Scientist: The target is a KTSC domain-containing protein from unclassified Acidobacteriota, possibly a single domain of it: MNLPIQYEGFVISGASRVYNFVVPDIHQGIRQFSVNIPSESFRSTHLKFQDGPAISYERVKQELTGELPAHAQLQIGDQDIAEYLERHYPRKHR

The starting binder is a nanobody, numbered sequentially along the chain: DVQLVESGGGLVQPGGSLRLSCAASESISSVKFMAWYRQGPGEQRELVAVIALNGNAGYADSVKGRFTISRDNAKNMVYLLMSNLRPEDTAVYYCNRYNGEPWGQGTQVTVSS

Backbone model:
């Protein structure tokens, strides 16, 4: 069973944007996930603010396909950004 | 408590289609996840499909690609479009909030030649 992921918006927390999600869980009802993206990543890479929800959603989706228990606090680093840009903007985002 | 009324079930041939409806007595516009379940003879109720406020949906593997869950928050309605029905889809179908109570009476779907 694949589970739907509901995006709840983001907040600014210190030097980061934190993207919030909720997911139904068979054992725990509704689970919350937070995805942290350092604000500098939007300045120092080709990642745009408009990409924030999508890259975060993909990170939650990746966590949910892994082993249990899934981590509720997730991070986006340089490798995550590079992989995202290659998938979504190939050839033009070198 | 929210009251839930399922409808749209019936007798259909294998390969046929049905559209189930679920009317809620209260607003569902703040309910994060709505779901359809089904219960076959002598079996436990099982989750079939779940839909979020944003329209993202998840499906049991046995129905993926054949069933489509949708919701109309303005009308307090949830739907299940069932296509390419098989005898194993025979069950009473219920809607609810994910992990919610109470249950409605359900609507019987019977797939038989």
């Amino acid at each position: 069973m694949n589970l739907p992921i509901q995006y709840e918006g983001f907040v600014i927390s210190g030097a980061s944007r934190v993207y919030n999600f909720v997911v139904p869980d068979i054992h725990q009802g509704i689970r919350q996930f937070s995805v942290n993206i350092p604000s500098e990543s939007f300045r120092s890479t080709h990642l745009k603010f408009q990409d924030g929800p999508a890259i975060s959603y993909e990170r939650v989706k990746q966590e949910l396909t892994g082993e249990l228990p899934a981590h509720a606090q997730l991070q986006i680093g340089d490798q995550d950004i590079a992989e995202y840009l290659e998938r979504h903007y190939p050839r033009k985002h070198r | 408590d929210v009251q839930l009324v399922e409808s749209g079930g019936g007798l259909v041939q294998p390969g046929g289609s049905l559209r189930l409806s679920c009317a809620a007595s209260e607003s569902i516009s703040s309910v994060k996840f709505m779901a359809w379940y089904r219960q076959g003879p002598g079996e436990q109720r099982e989750l079939v499909a779940v839909i979020a406020l944003n329209g993202n949906a998840g499906y049991a593997d046995s129905v993926k690609g054949r069933f489509t869950i949708s919701r109309d928050n303005a009308k307090n309605m949830v739907y299940l479009l069932m296509s390419n029905l098989r005898p194993e889809d025979t069950a009473v179908y219920y809607c609810n909030r994910y992990n919610g109570e109470p249950w409605g009476q359900g609507t019987q779907v019977t797939v038989s030649s």

All structures and binding effects here are computed, not measured.

G58->L would impair recognition of the target. True?

Colleague: True, recognition is predicted to suffer. The binder's G58, in CDR2, just grazes target M1, N2 and P4, and with leucine there is no reliable pose. Glycine has no side chain, so it may allow a close approach or a backbone shape that leucine cannot.

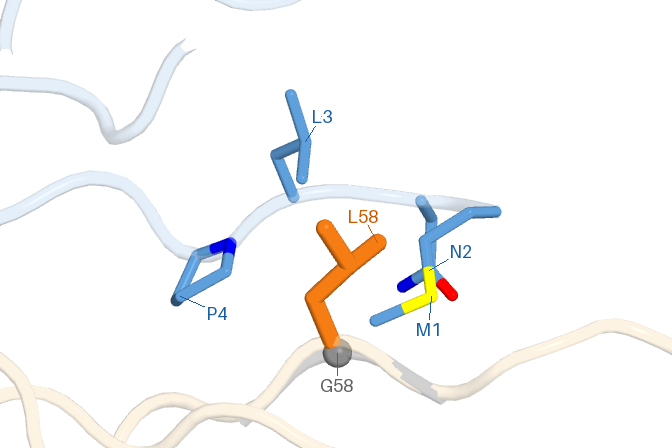
G58->L laid onto the reference pose near target M1, N2, L3 and P4, with the old residue gray, the new one orange and the target blue. Here and below, any dashes link polar atoms that lie close in one sampled model; only those that persist from model to model count as bonds in the text.

Scientist: What is the expected outcome of L53->Q/Y59->V relative to the reference, still the starting design?

Colleague: Likely comparable, so the reference stays. Both sit in CDR2. Position 53 hydrogen-bonds to target Q6 through its backbone, which glutamine does as well as leucine. At 59, valine brushes target M1 and N2 just as tyrosine does.

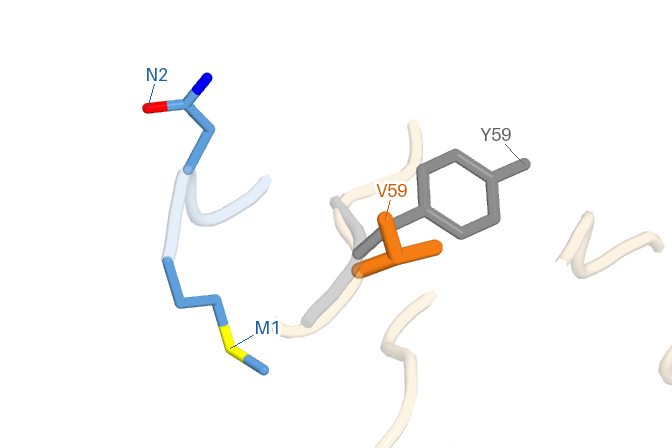
Y59->V beside target M1 and N2.

Scientist: Explain what Y59->L does to binding.

Colleague: It leaves predicted binding about unchanged and is not kept. Leucine makes the same faint contact with target M1 and N2, which suggests the aromatic ring adds little. In CDR3, the binder's Y98 loses a hydrogen bond to the backbone of target D25, at no evident cost.

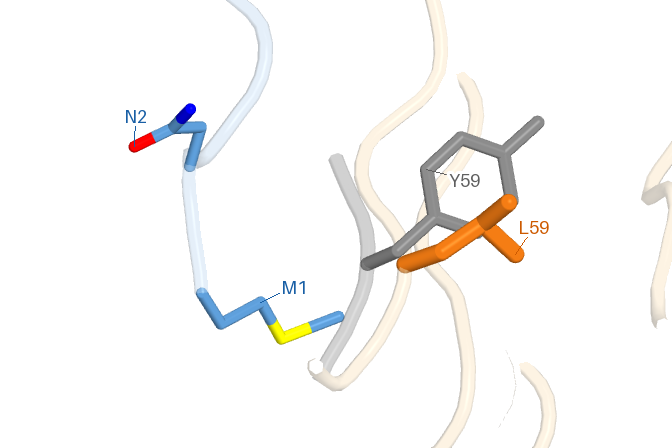
Y59->L beside target M1 and N2.

Scientist: Rank A57->P/Y59->N against the reference. Which binds more strongly?

Colleague: Neither; they look equivalent in the predictions, so the reference stands. In CDR2, A57 lightly touches target N2 and P4, while proline reaches only P4. N59 gains a backbone-to-backbone hydrogen bond with target N2, but the pair brings no net benefit.

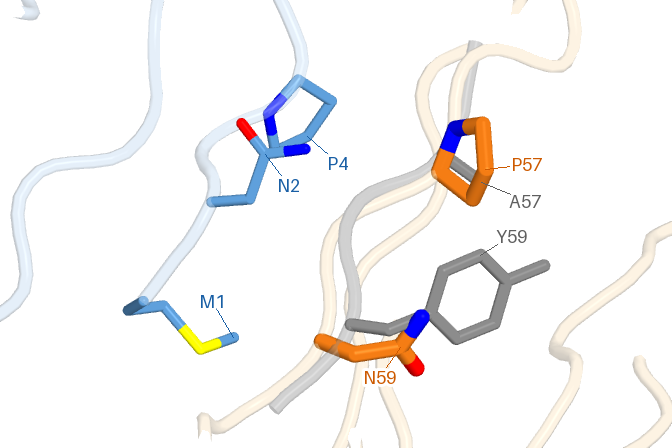
A57->P/Y59->N with target M1, N2 and P4.

Scientist: Give me a call on F33->L/N54->D: keep, cut, or indifferent?

Colleague: Cut; predicted binding worsens sharply, with no dependable pose. The binder's F33, in CDR1, lies against target P4, Q6, V22, V23, P24 and I30, a mostly nonpolar patch that leucine may be too small to cover. N54, in CDR2, rests on target Q6 and bonds to it through its backbone. This mutant alone cannot separate the two edits.

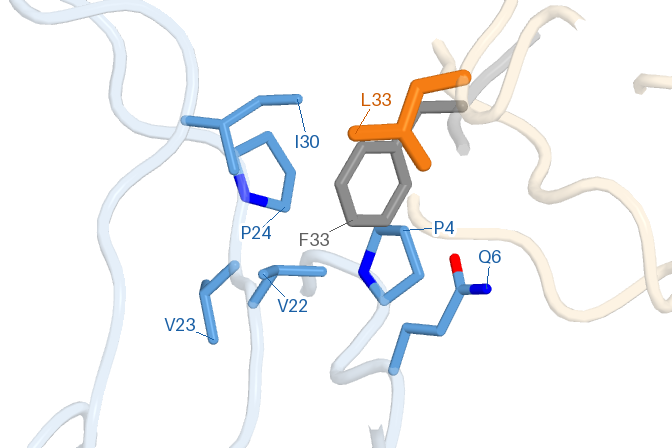
F33->L among target P4, Q6, V22, V23, P24 and I30.

Scientist: L53->F/G58->N would impair recognition. True?

Colleague: True, and the predicted loss is large. No convincing pose remains, so the backbone bond from 53 to target Q6 cannot be followed. Replacing G58 is again a suspect, though a bulky ring at 53 could also disturb the loop.

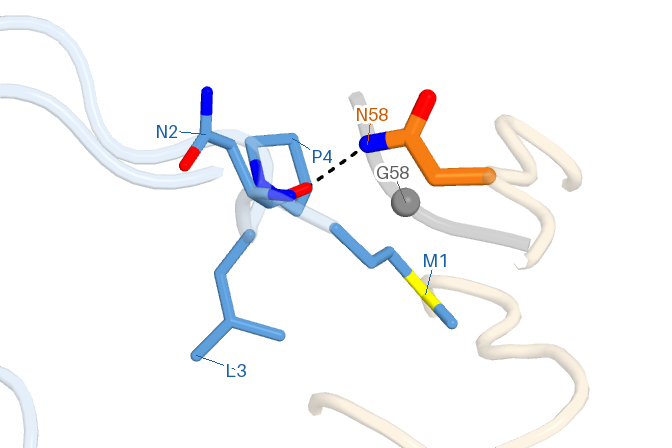
G58->N near target M1, N2, L3 and P4.

Scientist: How should K32->N/N56->W fare against the reference?

Colleague: Likely far worse, without a trustworthy pose. In the reference, CDR1's K32 forms a salt bridge with target E8, and CDR2's N56 hydrogen-bonds to the backbone of target I5. Asparagine at 32 lacks the positive charge, and tryptophan at 56 replaces a compact polar group with a large ring. Either could be responsible.

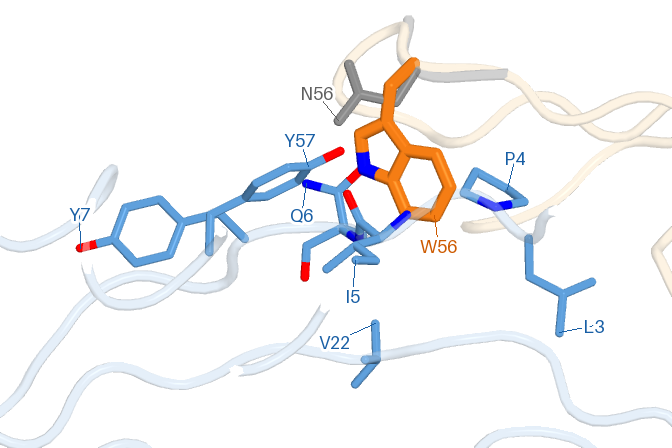
N56->W laid onto the reference pose, with target L3, P4, I5, Q6, Y7, V22 and Y57.

Scientist: What does G58->R do to binding?

Colleague: It severely impairs predicted binding, and the complex has no well-defined pose. Arginine is long and charged where leucine is hydrophobic, yet both do worse than glycine. That points to limited room beside target M1, N2 and P4, or to a need for glycine's backbone freedom.

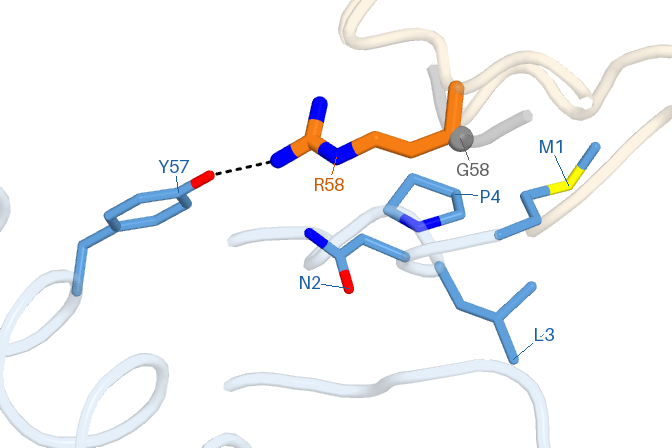
G58->R near target M1, N2, L3, P4 and Y57.

Scientist: Which binds more strongly, V50->W/N56->L or the reference?

Colleague: The reference, by a wide predicted margin; the mutant has no reliable pose. The binder's V50, in CDR2, sits against target P4, where tryptophan may not fit. Leucine at 56 also has no polar group to bond with the backbone of target I5. The blame cannot be divided.

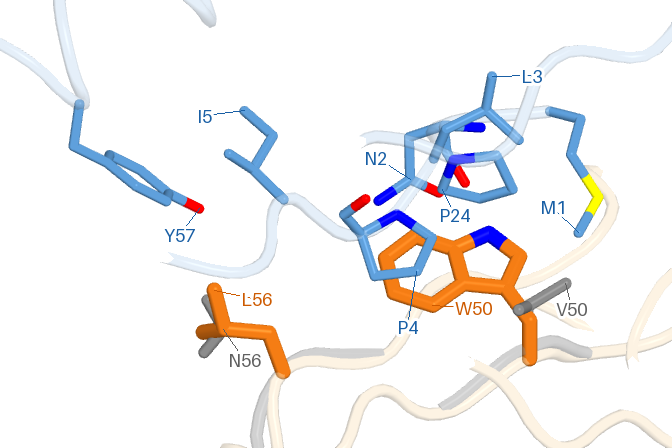
V50->W/N56->L laid onto the reference pose, with target M1, N2, L3, P4, I5, P24 and Y57.

Scientist: Keep, cut, or indifferent on F33->I/A52->I?

Colleague: Cut; binding is expected to worsen greatly, and the pose becomes uncertain. Isoleucine keeps position 33 hydrophobic but lacks the broad, flat ring that spans the target patch. In CDR2, A52 fits against target Q6, where a branched side chain could crowd. Both explanations remain open.

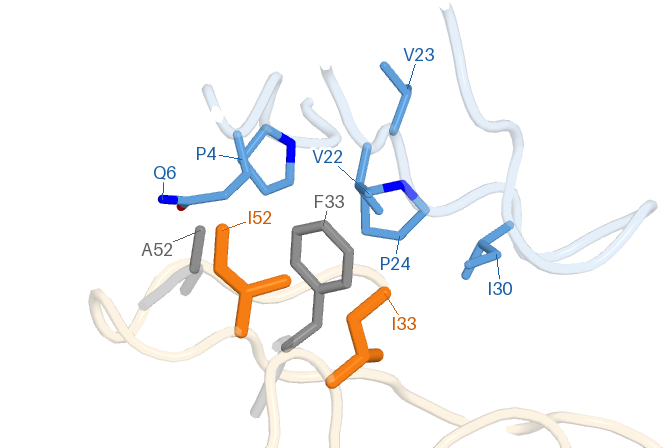
F33->I/A52->I among target P4, Q6, V22, V23, P24 and I30.

Scientist: F33->D/A52->S would impair recognition. True?

Colleague: True, the predicted impairment is severe, with no credible pose. Serine is only a little larger than the alanine against target Q6. Aspartate at 33, however, would put a charge against the target's valines and prolines, which is usually costly. It is the likelier culprit, though not isolated here.

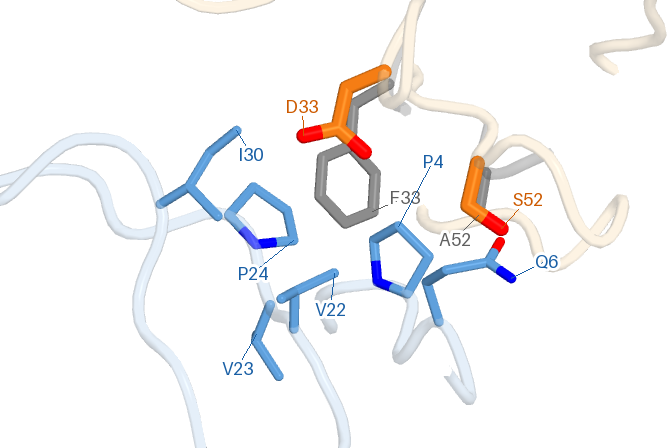
F33->D/A52->S laid onto the reference pose, with target P4, Q6, V22, V23, P24 and I30.

Scientist: What outcome is expected for N54->D alone?

Colleague: Likely improved, and it becomes the reference. Aspartate, nearly asparagine's shape, keeps both the packing and the backbone bond with target Q6. Elsewhere, the binder's K32 now leans on target I30, and N99 in CDR3 bonds to the backbones of target D25 and I26, while Y98 loses its bond to D25. The local contacts don't explain the gain; the loops may settle differently. This also implicates F33->L in the earlier F33->L/N54->D loss.

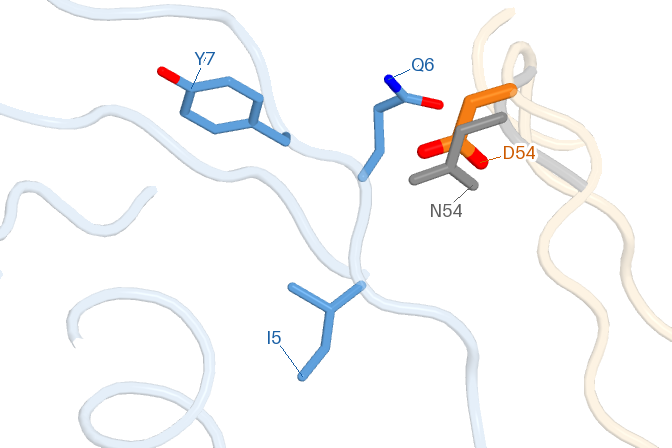
N54->D beside target I5, Q6 and Y7.

Scientist: Explain what A52->H does to binding.

Colleague: It greatly impairs predicted binding and leaves no dependable pose. This time position 52 changes alone. Alanine's methyl group lies directly against target Q6, and the simplest inference is that a histidine ring has no room there.

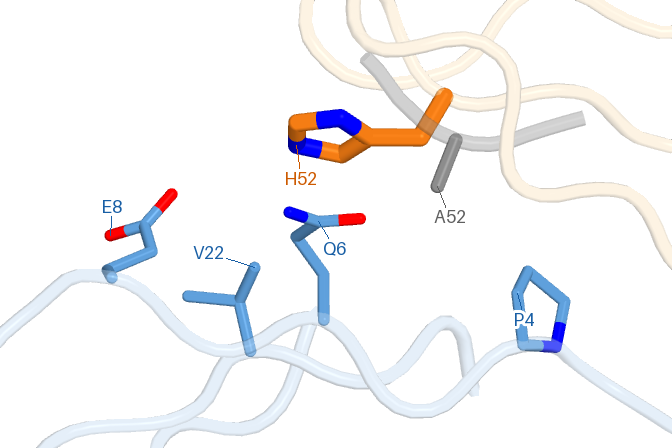
A52->H near target P4, Q6, E8 and V22.

Scientist: Rank V50->P against the reference.

Colleague: They look equivalent in the predictions, so valine stays for now. Proline rests against target P4 just as valine does. Both are compact and nonpolar, which seems sufficient for this contact.

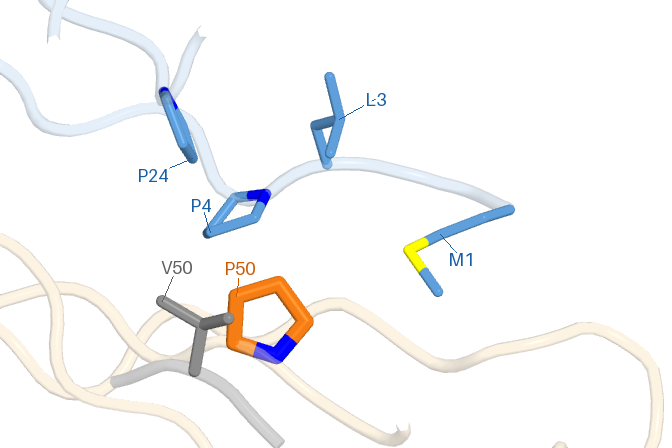
V50->P with target M1, L3, P4 and P24.

Scientist: Your call on G58->N by itself?

Colleague: Cut; predicted binding falls steeply, and no convincing pose emerges. Even a modest polar side chain does poorly where glycine skims target M1, N2 and P4. This edit could therefore account for the L53->F/G58->N loss, although that says nothing in favor of phenylalanine at 53.

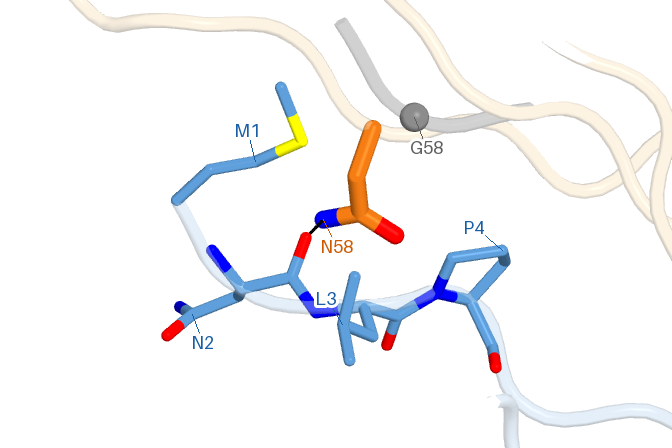
G58->N beside target M1, N2, L3 and P4.

Scientist: L53->Y would impair recognition. True?

Colleague: True, recognition is predicted to weaken. The backbone hydrogen bond to target Q6 gives way to a glancing contact, and the binder's N99 loses its bonds to the backbones of target D25 and I26. A side chain can affect a backbone bond indirectly: the large ring may shift how the nanobody sits.

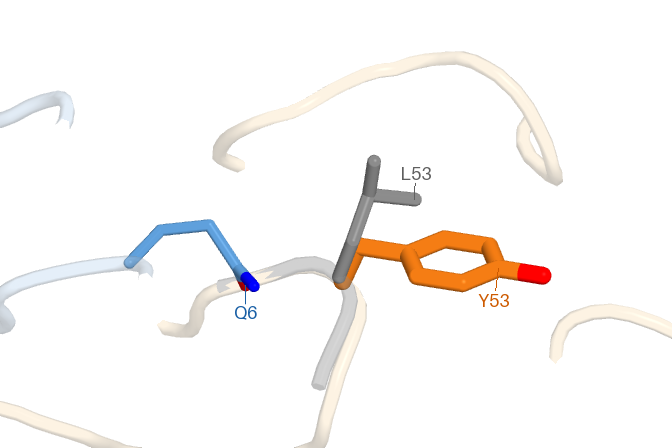
L53->Y beside target Q6.

Scientist: What is expected of F33->A/D54->N relative to the reference?

Colleague: Likely much worse, with no reliable pose. Restoring N54 undoes an improvement, but the starting design has that asparagine and still docks against target Q6. F33->A is the only difference from that design, so losing the ring against the nonpolar patch is the probable cause of the lost pose.

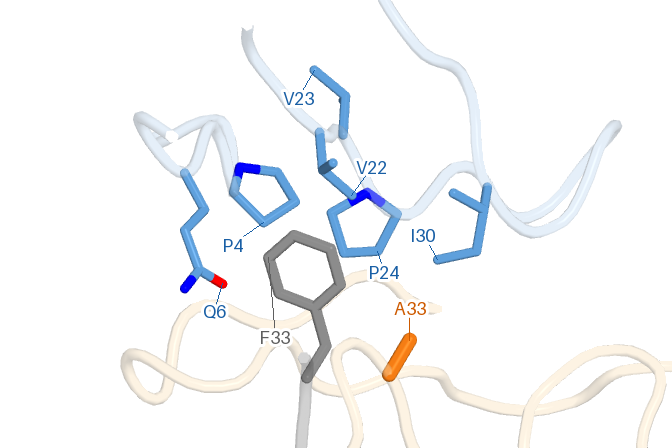
F33->A among target P4, Q6, V22, V23, P24 and I30.

Scientist: What does L53->I/N56->D do to binding?

Colleague: It enhances predicted binding, and both edits join the reference. I53 preserves the backbone bond to target Q6. D56 keeps asparagine's bond to the backbone of target I5, adds packing against target P4 and Y57, and hydrogen-bonds to that tyrosine. A carboxylate is a good acceptor for a tyrosine hydroxyl. The new contacts point toward D56, but neither edit appears alone.

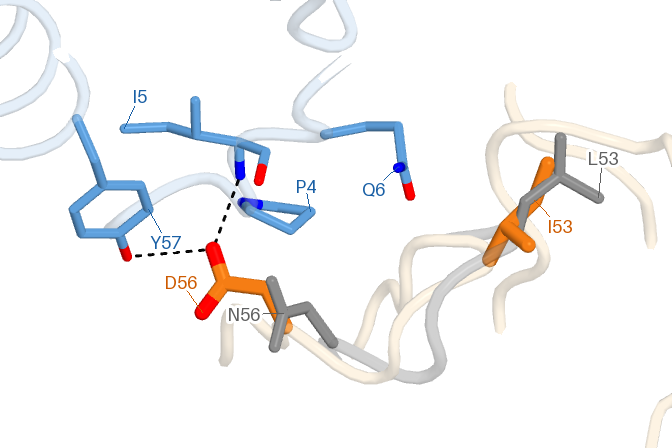
L53->I/N56->D with target P4, I5, Q6 and Y57.

Scientist: Which binds more strongly, V50->P/N99->Q or the reference?

Colleague: The mutant appears stronger in the predictions and becomes the reference. P50 still rests on target P4, and the longer Q99 retains asparagine's bond to the backbone of target I26. Elsewhere, the binder's framework residue D61 gains a bond to the backbone of target M1, and Y98 gains packing against target G29. V50->P alone is neutral on an earlier reference, so the benefit may come from Q99 or from the combination.

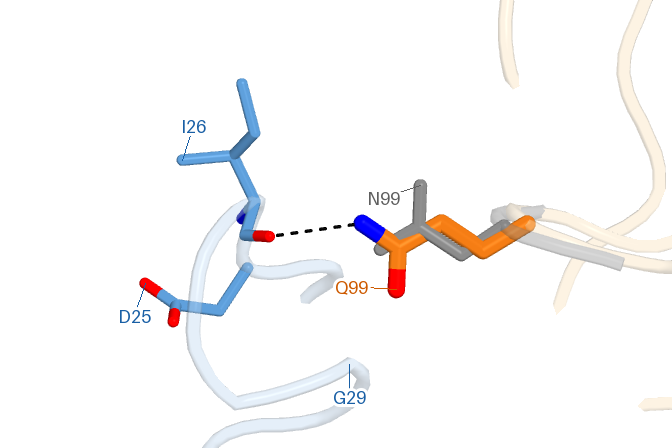
N99->Q beside target D25, I26 and G29.

Scientist: Which design is best overall?

Colleague: That one, carrying V50->P/L53->I/N54->D/N56->D/N99->Q. It is predicted to bind far better than the start, with a confidently modelled interface. Its sequence is: DVQLVESGGGLVQPGGSLRLSCAASESISSVKFMAWYRQGPGEQRELVAPIAIDGDAGYADSVKGRFTISRDNAKNMVYLLMSNLRPEDTAVYYCNRYQGEPWGQGTQVTVSS

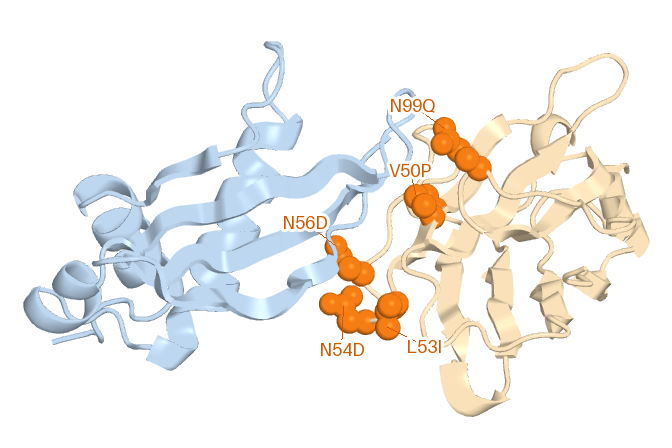
The whole final complex, with the target pale blue, the binder pale orange and the side chains that differ from the start as orange spheres.

Scientist: What does this target want from a binder?

Colleague: The predictions favor keeping phenylalanine at binder position 33, across target P4, Q6, V22, V23, P24 and I30. Every mutant replacing it fares far worse, though each carries a second edit. Beside it, K32 supplies a positive charge for target E8.

They also favor a CDR2 that lies close along the target's first residues. That means glycine at 58, alanine at 52 against Q6, and a compact valine or proline at 50 against P4. Positions 53 and 54 bond to Q6 through their backbones, with isoleucine, leucine or glutamine accommodated at 53 and aspartate preferred at 54. Aspartate at 56 reaches both the I5 backbone and target Y57. Position 59 is permissive, consistent with its meeting target N2 through the backbone in the final design.

In CDR3, the modelled interface uses Y98 to cover target P24, D25 and G29 and bond to the D25 and I26 backbones, with an amide at 99 also bonding to I26. In the framework, L47 and D61 hold target M1.

The predictions argue against replacing G58, adding a ring at 52 or 53, or giving up the ring at 33. Bulk at 50 and hydrophobic residues at 56 are also suspect, though those appear only in paired edits.